Target, an Asn/Gln amidotransferase domain-containing protein from Strongylidae (possibly one domain of it): MFRPEFAKQFMAIVEYYVDRKITKLRALEALRSFVTKVQDAAEYFEKENAWRISDERQILAMAEEALKANEKVAMKAATGHAKSLSKLRKLLVDRSNKRIEVEDAEKAIAMGLESLKKVQANVS

Starting binder, an 83-residue minibinder: MKFSKKEIEELAKDFVMGLVLARRSLKASGKYDPSRPIKLLAAGKDLFVGLFKGDDDDYEDDSDEEDVKLAKKLFLEELAKAQ

Structure prediction before any mutation:
């Protein structure tokens, strides 16, 4: 049975995602919720404070803060340890309440680790 | 959350109809961008399929693979009907 209100709000979520206003993870959370109880997408994302963080400088700052707070994991990731990289990416995404897109988090972690490697080289 | 085949079919109908209505609205608005209907379709399919993938890797079971395959099939079938 066609549900016009659900179809309308589904498309609103798709448009926000295409327009880079919401992350994929947040879009999926909204869809899962709306399957059970449809809501106004704009009101939902506003109440949830779910709007995407897209500023690269802000994301990098958050990544650097996460690296400093998790030095042991960061040191392992700096050596190329894949599990530590995945852990840092998950921590950053989770710390942002899924407001940072996964690909942006990966980029910011990599940039922060390059800075960390340079500091380590200068100290050694 | 698990979905029956019937529930996946009904969701696919809703998703596809939403995409069709959005395409019609874009054409009627005179704000035509030929890439936007393509982007909306790709994103809509991606999000629809993602609804049936597990929320996290914590459980890592194979049941999500079956739902994902069915969801892809049913979405494409509904899209073909709408064309």
């Amino acid at each position: 049975m066609f549900r016009p209100e659900f179809a309308k709000q589904f498309m609103a979520i798709v448009e926000y995602y295409v327009d880079r206003k919401i992350t994929k993870l947040r879009a999926l959370e909204a869809l899962r919720s709306f399957v059970t109880k449809v809501q106004d997408a704009a009101e939902y994302f506003e109440k949830e404070n779910a709007w995407r963080i897209s500023d690269e400088r802000q994301i990098l700052a958050m990544a650097e803060e996460a690296l400093k707070a998790n030095e042991k994991v960061a040191m392992k990731a700096a050596t190329g340890h894949a599990k530590s990289l995945s852990k840092l990416r998950k921590l950053l995404v989770d710390r942002s309440n899924k407001r940072i897109e996964v690909e942006d988090a990966e980029k910011a972690i990599a940039m922060g680790l390059e800075s960390l490697k340079k500091v380590q080289a200068n100290v050694s | 959350m698990k979905f029956s085949k019937k529930e996946i079919e009904e969701l696919a109908k809703d998703f596809v109809m939403g995409l069709v209505l959005a395409r019609r609205s874009l054409k009627a608005s005179g704000k035509y961008d030929p890439s936007r209907p393509i982007k909306l379709l790709a994103a809509g399919k991606d999000l629809f399929v993602g609804l049936f993938k597990g929320d996290d890797d914590d459980y890592e079971d194979d049941s999500d693979e079956e739902d994902v395959k069915l969801a892809k099939k049913l979405f494409l079938e509904e899209l073909a009907k709408a064309q």

Every structure and every outcome below is computed, not measured: these are likely effects according to a structural model, and none has been verified.

## Asp14Arg with Leu47Trp

Q: Two mutations arrive together. Asp14, on the binder's first helix, forms a salt bridge with the target's Arg3, hydrogen-bonds to that residue's backbone and also touches Phe6. Leu47, on the second helix, sits among the target's Val14, Tyr17, Ala27, Leu28 and Leu31. What happens with Arg14 and Trp47?

A: Predicted affinity falls steeply, and the starting design remains the current lead. The model finds no placement of this variant that it trusts, so there are no new contacts to read. Arg14 would bring a positive charge up to the target's positive Arg3, and Trp47 is much bulkier than leucine. Either could plausibly hurt, but the pair cannot say which does.

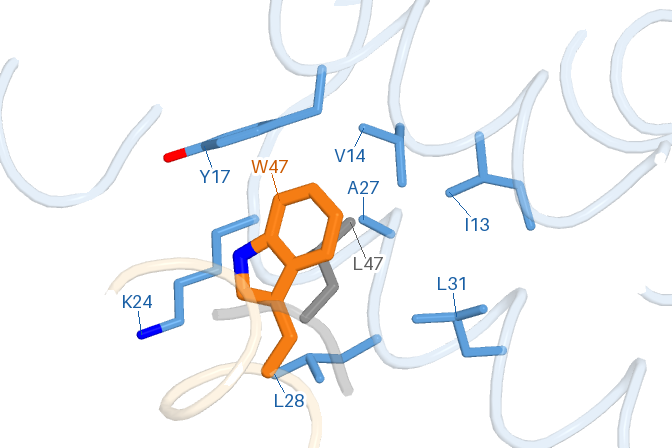
Close-up of Leu47Trp, with the old side chain in gray, the new one in orange and the target's Ile13, Val14, Tyr17, Lys24, Ala27, Leu28 and Leu31 in blue. These views use one predicted model apiece and draw its polar contacts as dashes; the description keeps to bonds found in a majority of the models.

## Arg36Glu

Q: Arg36 is on the binder's second helix, where it forms a salt bridge with the target's Asp19. What does the single mutation Arg36Glu do?

A: The variant is far less likely to bind, by the model, and the current lead stays as it was. Glu36 keeps no lasting contact with the target. Nearby, the binder's Leu40 loses its hold on Glu15 and Val18, and Leu11 leaves Phe6, while Leu19 picks up Phe10. The likely reason is charge: a negative side chain now faces a negative one, where there used to be an attraction.

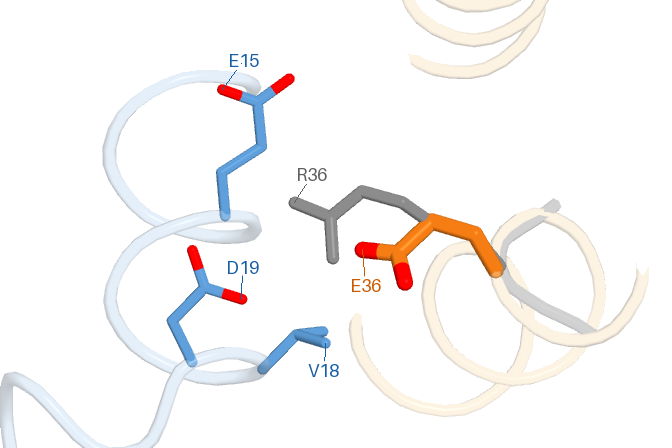
Close-up of Arg36Glu beside the target's Glu15, Val18 and Asp19.

## Asp46Leu

Q: Asp46, also on the second helix, forms a salt bridge with the target's Lys24. How does the design fare when Asp46Leu removes that charge?

A: Predicted affinity holds about level, so the mutation is not carried forward. Leu46 rests against the target's Tyr17 and Lys24 instead. Elsewhere, the binder's Asp58 gains contact with Leu25 and a salt bridge with Arg32, and its Tyr59 gains a hydrogen bond to Asp94. Greasy contact may roughly make up for the lost charge pair.

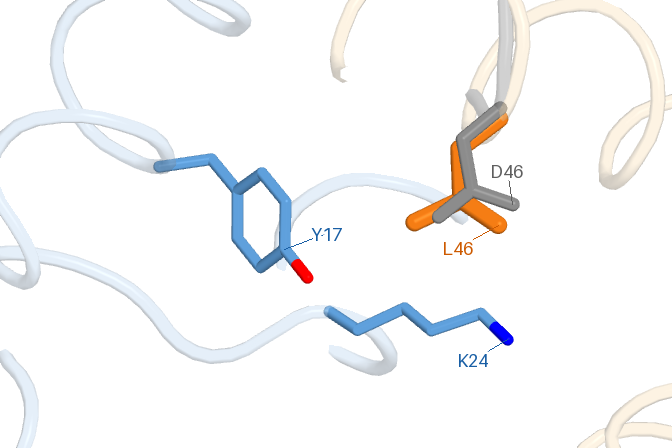
Close-up of Asp46Leu beside the target's Tyr17 and Lys24.

## Leu51Ile

Q: Leu51 lies near the end of the second helix, against the target's Leu31 and Arg32. Isoleucine is just as greasy and the same size, but branches closer to the backbone. What does Leu51Ile do?

A: Predicted affinity rises, and this variant becomes the current lead. Ile51 still rests against Leu31. Its side chain no longer leans on Arg32, but its backbone now hydrogen-bonds to that residue. That bond may help, though so small a change in contacts does not fully explain the gain.

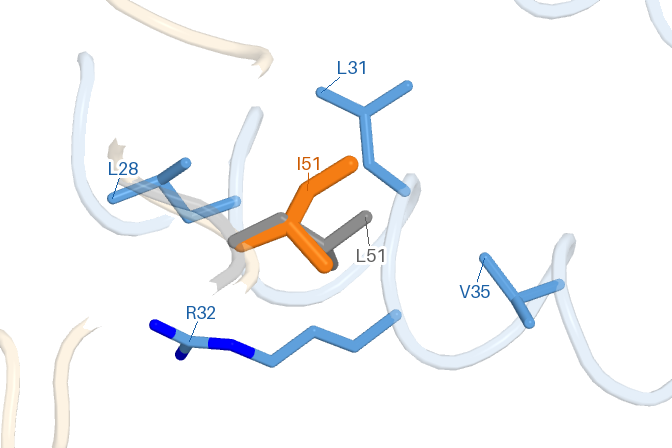
Close-up of Leu51Ile beside the target's Leu28, Leu31, Arg32 and Val35.

## Ala22Tyr with Gly44Ala

Q: Two small residues grow here. Ala22, late in the first helix, only grazes the target's Met11 and Glu15. Gly44, on the second helix, only grazes Val14. What do Ala22Tyr and Gly44Ala do together?

A: The model rates the variant about as likely to bind as the current lead, which stays in place. Tyr22 lies firmly against Met11, and Ala44 against Val14. The binder's Leu21 also reaches Phe2, its Leu40 reaches Val14, and its Arg36 adds a salt bridge with Glu15. The contacts do not explain why all this brings no predicted gain.

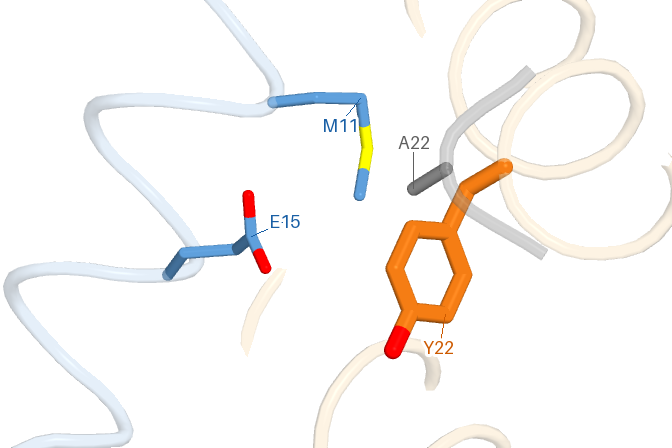
Close-up of Ala22Tyr beside the target's Met11 and Glu15.

## Ile51Tyr

Q: Ile51 now touches the target's Leu31 and offers a backbone hydrogen bond to Arg32. What does a large aromatic ring do here, through Ile51Tyr?

A: Predicted affinity falls, and Ile51 stays. Tyr51 actually touches more of the target, reaching Leu31, Arg32 and Val35 while keeping the backbone hydrogen bond, and the binder's Asp46 gains a hydrogen bond to Tyr17. So a longer list of contacts does not mean a better design. The ring may simply be too bulky for this spot.

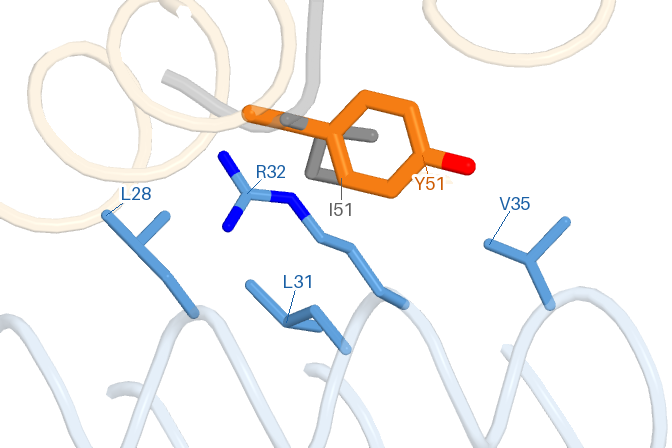
Close-up of Ile51Tyr beside the target's Leu28, Leu31, Arg32 and Val35.

## Gly18His with Gly50Trp

Q: Gly18, midway along the first helix, lightly brushes the target's Ala7 and Met11. Gly50, on the second helix, gives a backbone hydrogen bond to Arg32. What happens when both gain rings, as Gly18His and Gly50Trp?

A: The variant is far less likely to bind, by the model, and the current lead holds. His18 rests against Ala7, while Trp50 lies against Lys24 and Leu28 and keeps its backbone hydrogen bond. The binder's Phe15, however, loses Leu31. Large side chains where there were none may push the helices away from their best fit, though the two mutations cannot be separated.

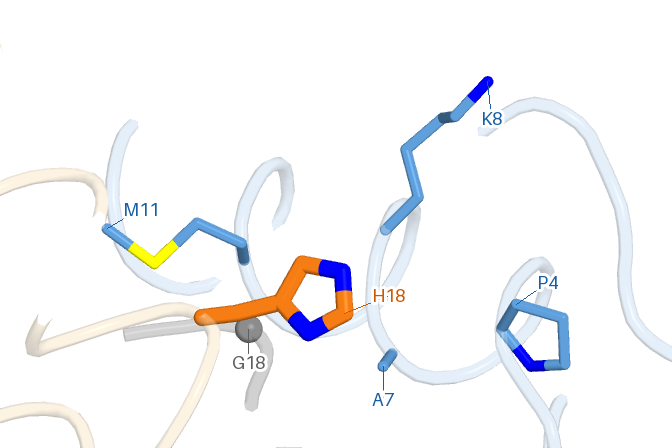
Close-up of Gly18His beside the target's Pro4, Ala7, Lys8 and Met11.

## Phe3Tyr with Gly44Tyr and Ile51Asn

Q: Phe3, in the loop before the first helix, touches the target's Val35. Gly44 grazes Val14, and Ile51 holds Leu31 and Arg32 as before. What becomes of the design with Phe3Tyr, Gly44Tyr and Ile51Asn?

A: Predicted affinity drops sharply, and nothing is carried forward. The model cannot settle the variant on the target with any confidence, so no new contacts can be described. Asn51 would set a polar group against greasy Leu31, which is one plausible cause, but the trio does not isolate it.

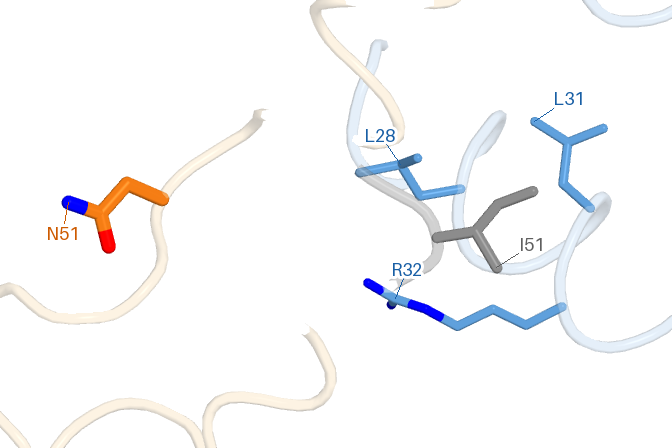
Close-up of Ile51Asn, with the variant laid onto the earlier design's pose, beside the target's Leu28, Leu31 and Arg32.

## Leu19Tyr with Leu47Lys and Gly54Ala

Q: Leu19, on the first helix, touches the target's Met11. Leu47 fills its greasy site between Val14, Tyr17, Ala27, Leu28 and Leu31. Gly54, in the loop after the second helix, has no lasting contact. What do Leu19Tyr, Leu47Lys and Gly54Ala do?

A: The variant is much less likely to bind, by the model, and the current lead is unchanged. Again no trustworthy pose emerges. Lys47 would carry a positive charge into mostly greasy surroundings, close to the target's own Lys24. That makes it a reasonable suspect, not a proven one.

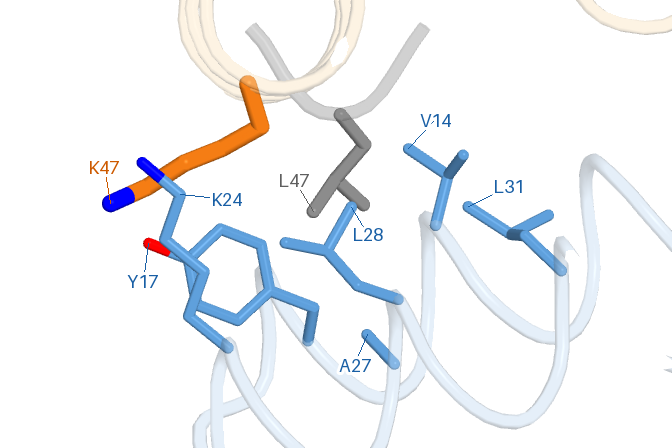
Close-up of Leu47Lys, with the variant laid onto the earlier design's pose, beside the target's Val14, Tyr17, Lys24, Ala27, Leu28 and Leu31.

## Asp14Glu with Ile51Glu

Q: In the current lead, Asp14 pairs with the target's Arg3 by salt bridge and backbone hydrogen bond, and also touches Phe10. Ile51 keeps its place by Leu31 and Arg32. What do two glutamates do, through Asp14Glu and Ile51Glu?

A: Predicted affinity falls steeply, so both original residues stay. The model offers no pose it is sure of. Asp14Glu keeps the negative charge that suits Arg3, whereas Ile51Glu swaps a greasy side chain for a charged one next to Leu31. Suspicion therefore leans toward position 51, but this pair alone cannot settle it.

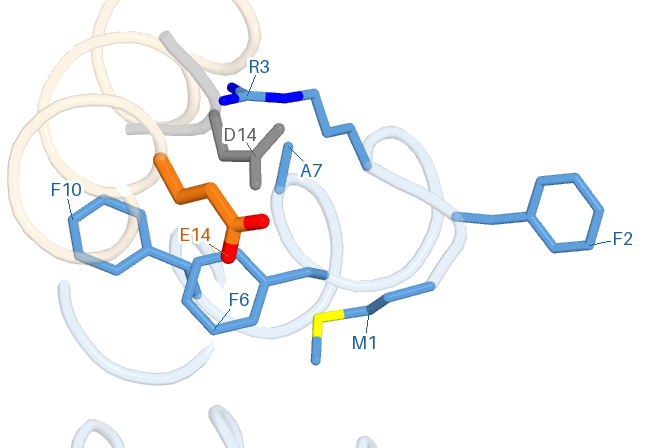
Close-up of Asp14Glu beside the target's Met1, Phe2, Arg3, Phe6, Ala7 and Phe10.

## Leu11Glu with Leu19Phe

Q: Leu11, early in the first helix, rests against the target's Phe10 and Val35, and Leu19 against Met11. How does the design respond to Leu11Glu and Leu19Phe?

A: By the model, this variant is far less likely to bind, and the current lead remains. Glu11 gains a salt bridge with Arg3 and still touches Val35, but loses Phe10. Phe19 keeps Met11. Around them, the binder's Phe15 trades Leu31 for Met11, and its Phe48 reaches Phe10. One new charge pair may not repay the loss of greasy contact, though Leu19Phe could share the blame.

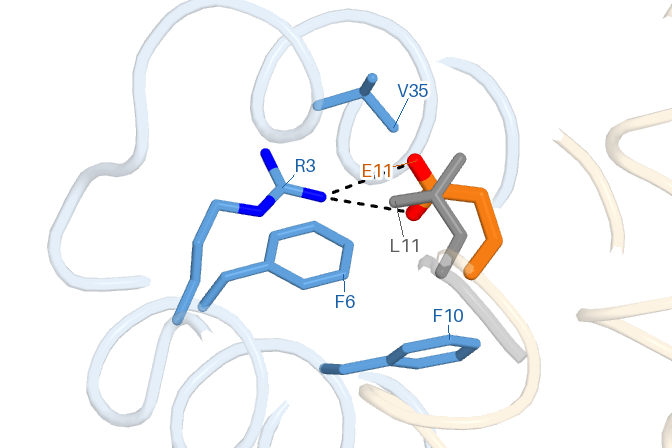
Close-up of Leu11Glu beside the target's Arg3, Phe6, Phe10 and Val35.

## Arg36Tyr

Q: Position 36 returns, now with a neutral replacement. Arg36 still forms its salt bridge with the target's Asp19. What does Arg36Tyr do?

A: Predicted affinity barely moves, and Arg36 is retained. Tyr36 hydrogen-bonds to Asp19 and lies against both it and Val18. Elsewhere, the binder's Phe15 reaches Val14, and Asp58 contacts Leu25 and pairs with Arg32. Unlike glutamate, tyrosine brings no negative charge to repel Asp19, which probably explains why it is tolerated here.

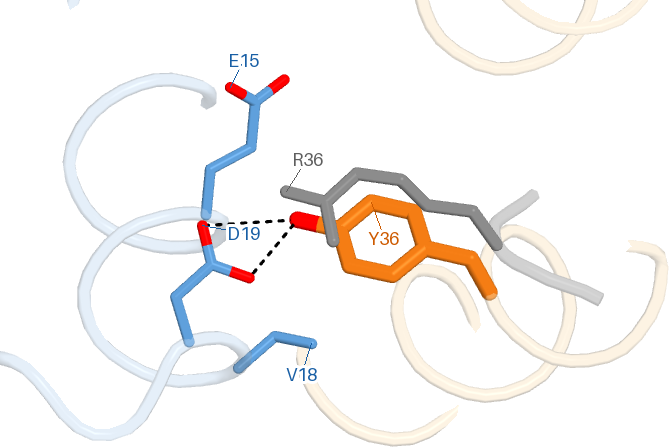
Close-up of Arg36Tyr beside the target's Glu15, Val18 and Asp19.

## Gly18Arg with Leu47Ile and Asp56Glu

Q: Gly18 brushes the target's Ala7 and Met11, Leu47 fills its greasy site, and Asp56, in the loop after the second helix, touches nothing steadily. What do Gly18Arg, Leu47Ile and Asp56Glu do together?

A: Predicted affinity falls, and none of the three is kept. Arg18 hydrogen-bonds to the backbone of Pro4 and lies against Ala7 and Lys8. Ile47 keeps Val14, Tyr17 and Ala27 but loses Leu28 and Leu31, while Glu56 still makes no lasting contact. The binder's Asp14 also loses its hydrogen bond to Arg3's backbone. The poorer fit of Ile47 may contribute, but its share is unknown.

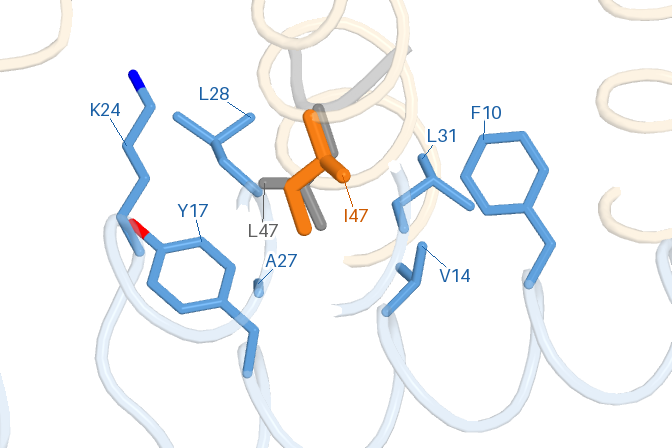
Close-up of Leu47Ile beside the target's Phe10, Val14, Tyr17, Lys24, Ala27, Leu28 and Leu31.

## Phe3Val with Gly18Ile and Asp46Trp

Q: Phe3 touches the target's Val35, Gly18 brushes Ala7 and Met11, and Asp46 forms its salt bridge with Lys24. What is the combined effect of Phe3Val, Gly18Ile and Asp46Trp?

A: The variant is far less likely to bind, by the model, and the current lead stands. Val3 loses its contact, Ile18 lies against Ala7, Phe10 and Met11, and Trp46 covers Lys24 without the salt bridge. Meanwhile the binder's Phe15 loses Leu31 and its Leu19 loses Met11. Bulk at position 18 may be disturbing its neighbors, but three mutations at once leave this open.

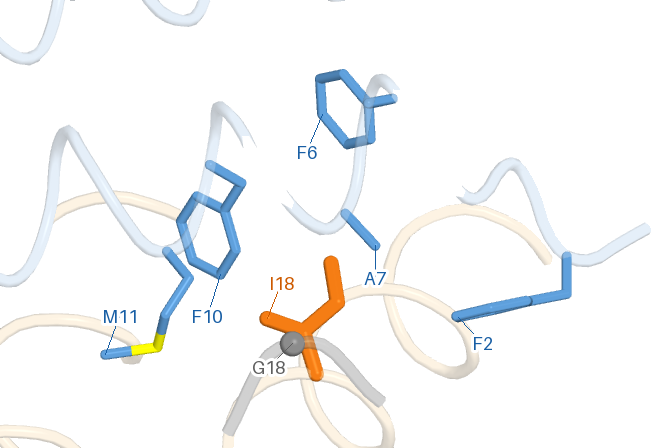
Close-up of Gly18Ile beside the target's Phe2, Phe6, Ala7, Phe10 and Met11.

## Leu11Tyr with Leu21Tyr and Leu40Arg

Q: Three leucines change. Leu11 touches the target's Phe10 and Val35, Leu21 only skims Phe2, and Leu40, on the second helix, rests against Met11, Glu15 and Val18. What do Leu11Tyr, Leu21Tyr and Leu40Arg do?

A: Predicted affinity drops sharply, and all three leucines stay. Tyr11 keeps only Val35, and Tyr21 lies against Phe2. Arg40 gains a salt bridge with Glu15 and touches Met11 and Val14, but loses Val18. A charge amid greasy neighbors may cost more than that salt bridge returns, though the trio cannot confirm it.

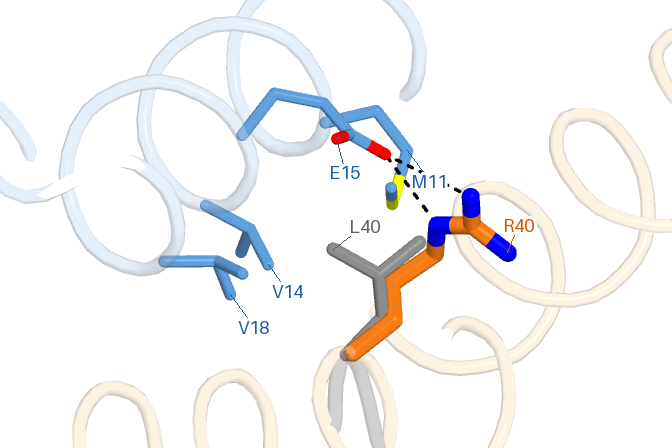
Close-up of Leu40Arg beside the target's Met11, Val14, Glu15 and Val18.

## Leu40Ala with Ile51Leu

Q: Leu40 rests against the target's Met11, Glu15 and Val18, while Ile51 holds Leu31 and Arg32. What happens when Leu40Ala shortens one side chain and Ile51Leu restores the starting residue at the other?

A: By the model, binding becomes far less likely, and the current lead is kept. Ala40 only grazes Met11, Val14 and Val18. Leu51 touches Leu31 and Arg32, as it did at the start. Undoing the isoleucine should cost only the gain it brought, so this steep fall suggests that trimming Leu40 does much of the harm.

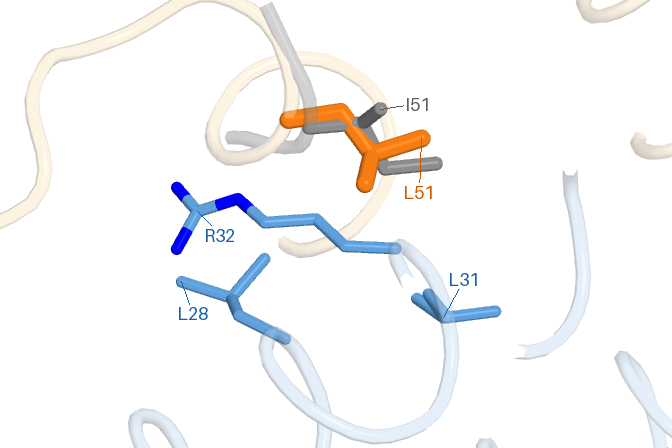
Close-up of Ile51Leu beside the target's Leu28, Leu31 and Arg32.

## Gly18Ala with Pro37Gln

Q: Gly18 still only brushes the target's Ala7 and Met11, and Pro37, at the start of the second helix, has no lasting contact. What do Gly18Ala and Pro37Gln do?

A: Predicted affinity rises, and both mutations enter the current lead. Ala18 rests against Ala7 and Phe10, while Gln37 still touches nothing steadily. The binder's Phe15 gains Val35, Leu19 gains Phe10 and Leu40 gains Val14, although Asp14 loses its hydrogen bond to Arg3's backbone. Alanine adds a little greasy surface without much bulk, a likely help, but Pro37Gln was never tested apart from it.

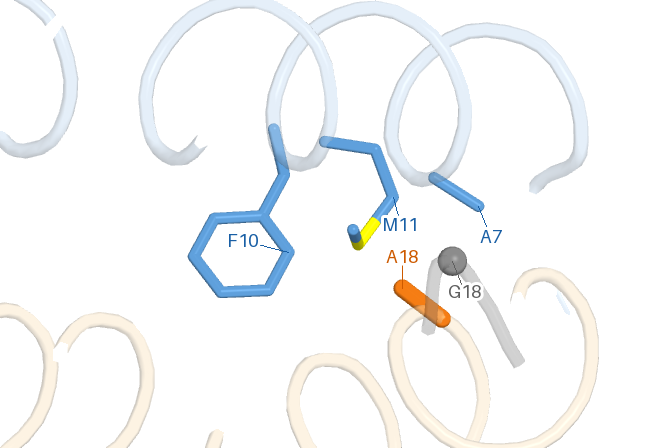
Close-up of Gly18Ala beside the target's Ala7, Phe10 and Met11.

## Leu47Asp

Q: Leu47 is changed alone this time, from its place among the target's Val14, Tyr17, Ala27, Leu28 and Leu31. What does Leu47Asp do?

A: The variant is far less likely to bind, by the model, and Leu47 stays. No confident arrangement on the target survives. With no other mutation to blame, the likely reason is that a negative charge is poorly suited to such a greasy site.

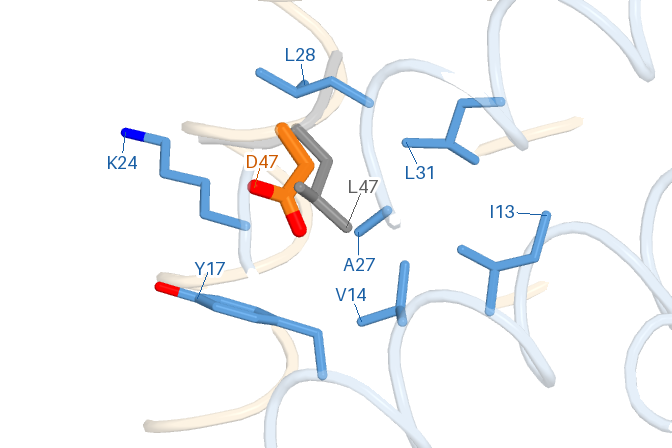
Close-up of Leu47Asp beside the target's Ile13, Val14, Tyr17, Lys24, Ala27, Leu28 and Leu31.

## Asp14Glu with Ala22Tyr and Lys39Glu

Q: Asp14 forms a salt bridge with the target's Arg3 and touches Phe6. Ala22 rests against Met11, and Lys39, on the second helix, just grazes Val18. What do Asp14Glu, Ala22Tyr and Lys39Glu do?

A: Predicted affinity rises, and the variant becomes the current lead. Glu14 keeps the salt bridge and adds a hydrogen bond to Arg3's backbone. Tyr22 hydrogen-bonds to Glu15 as well as touching Met11, and Glu39 lies against Val18. The binder's Arg36 now also pairs with Glu15, and Asp46 hydrogen-bonds to Tyr17. These added polar contacts probably help, but the credit cannot be divided among the three.

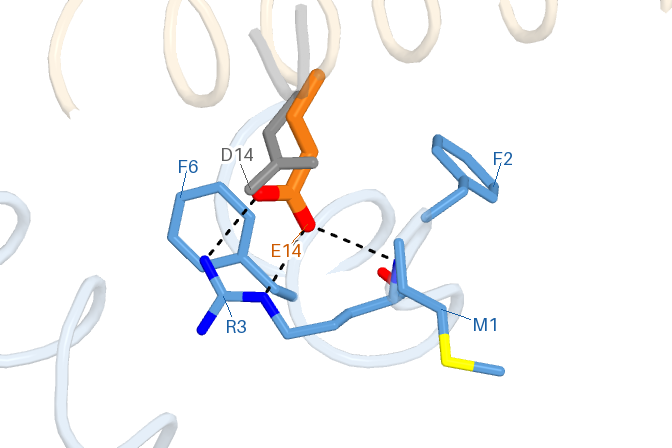
Close-up of Asp14Glu beside the target's Met1, Phe2, Arg3 and Phe6.

## The best design

The last variant is the overall best, with a predicted affinity far above the starting design's. It carries Asp14Glu, Gly18Ala, Ala22Tyr, Pro37Gln, Lys39Glu and Leu51Ile.

Final binder: MKFSKKEIEELAKEFVMALVLYRRSLKASGKYDPSRQIELLAAGKDLFVGIFKGDDDDYEDDSDEEDVKLAKKLFLEELAKAQ

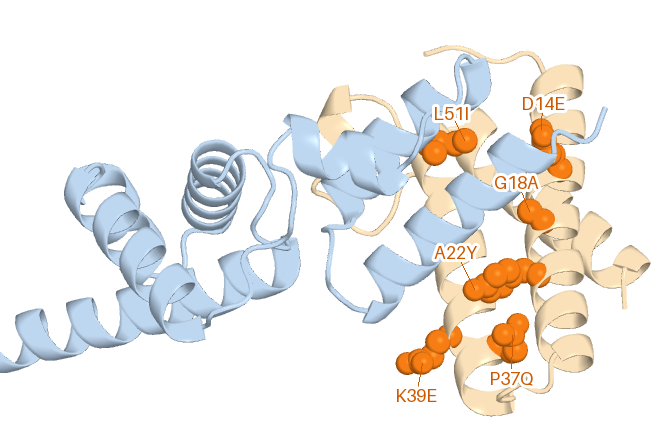
The whole final complex, with the target in pale blue, the binder in pale orange and the side chains that differ from the start as orange spheres.

## What this target wants from a binder

The predictions favor a greasy core with matched charges around it. Position 47 matters most clearly: it wants leucine, among the target's Val14, Tyr17, Ala27, Leu28 and Leu31. Aspartate alone ruins the prediction there, and tryptophan, lysine and isoleucine appear only in losing combinations. Position 40 also seems to want leucine, and position 51 favors isoleucine over leucine or tyrosine. Polar replacements at 51 also lose, though never tested alone.

Charge should answer charge. Position 36 faces the target's Asp19 and Glu15, so arginine suits it, neutral tyrosine is tolerated and glutamate is to be avoided. Position 14 faces Arg3 and favors an acid. At position 46, aspartate pairs with Lys24, yet leucine does about as well.

Size matters where the helices run close. Position 18 does best with alanine, while histidine, arginine and isoleucine all sit in losing combinations. Tyrosine at position 22 looks welcome, but its gain came only in company.

Above all, avoid putting a charge into the greasy core, and do not judge a mutation by how many contacts it adds.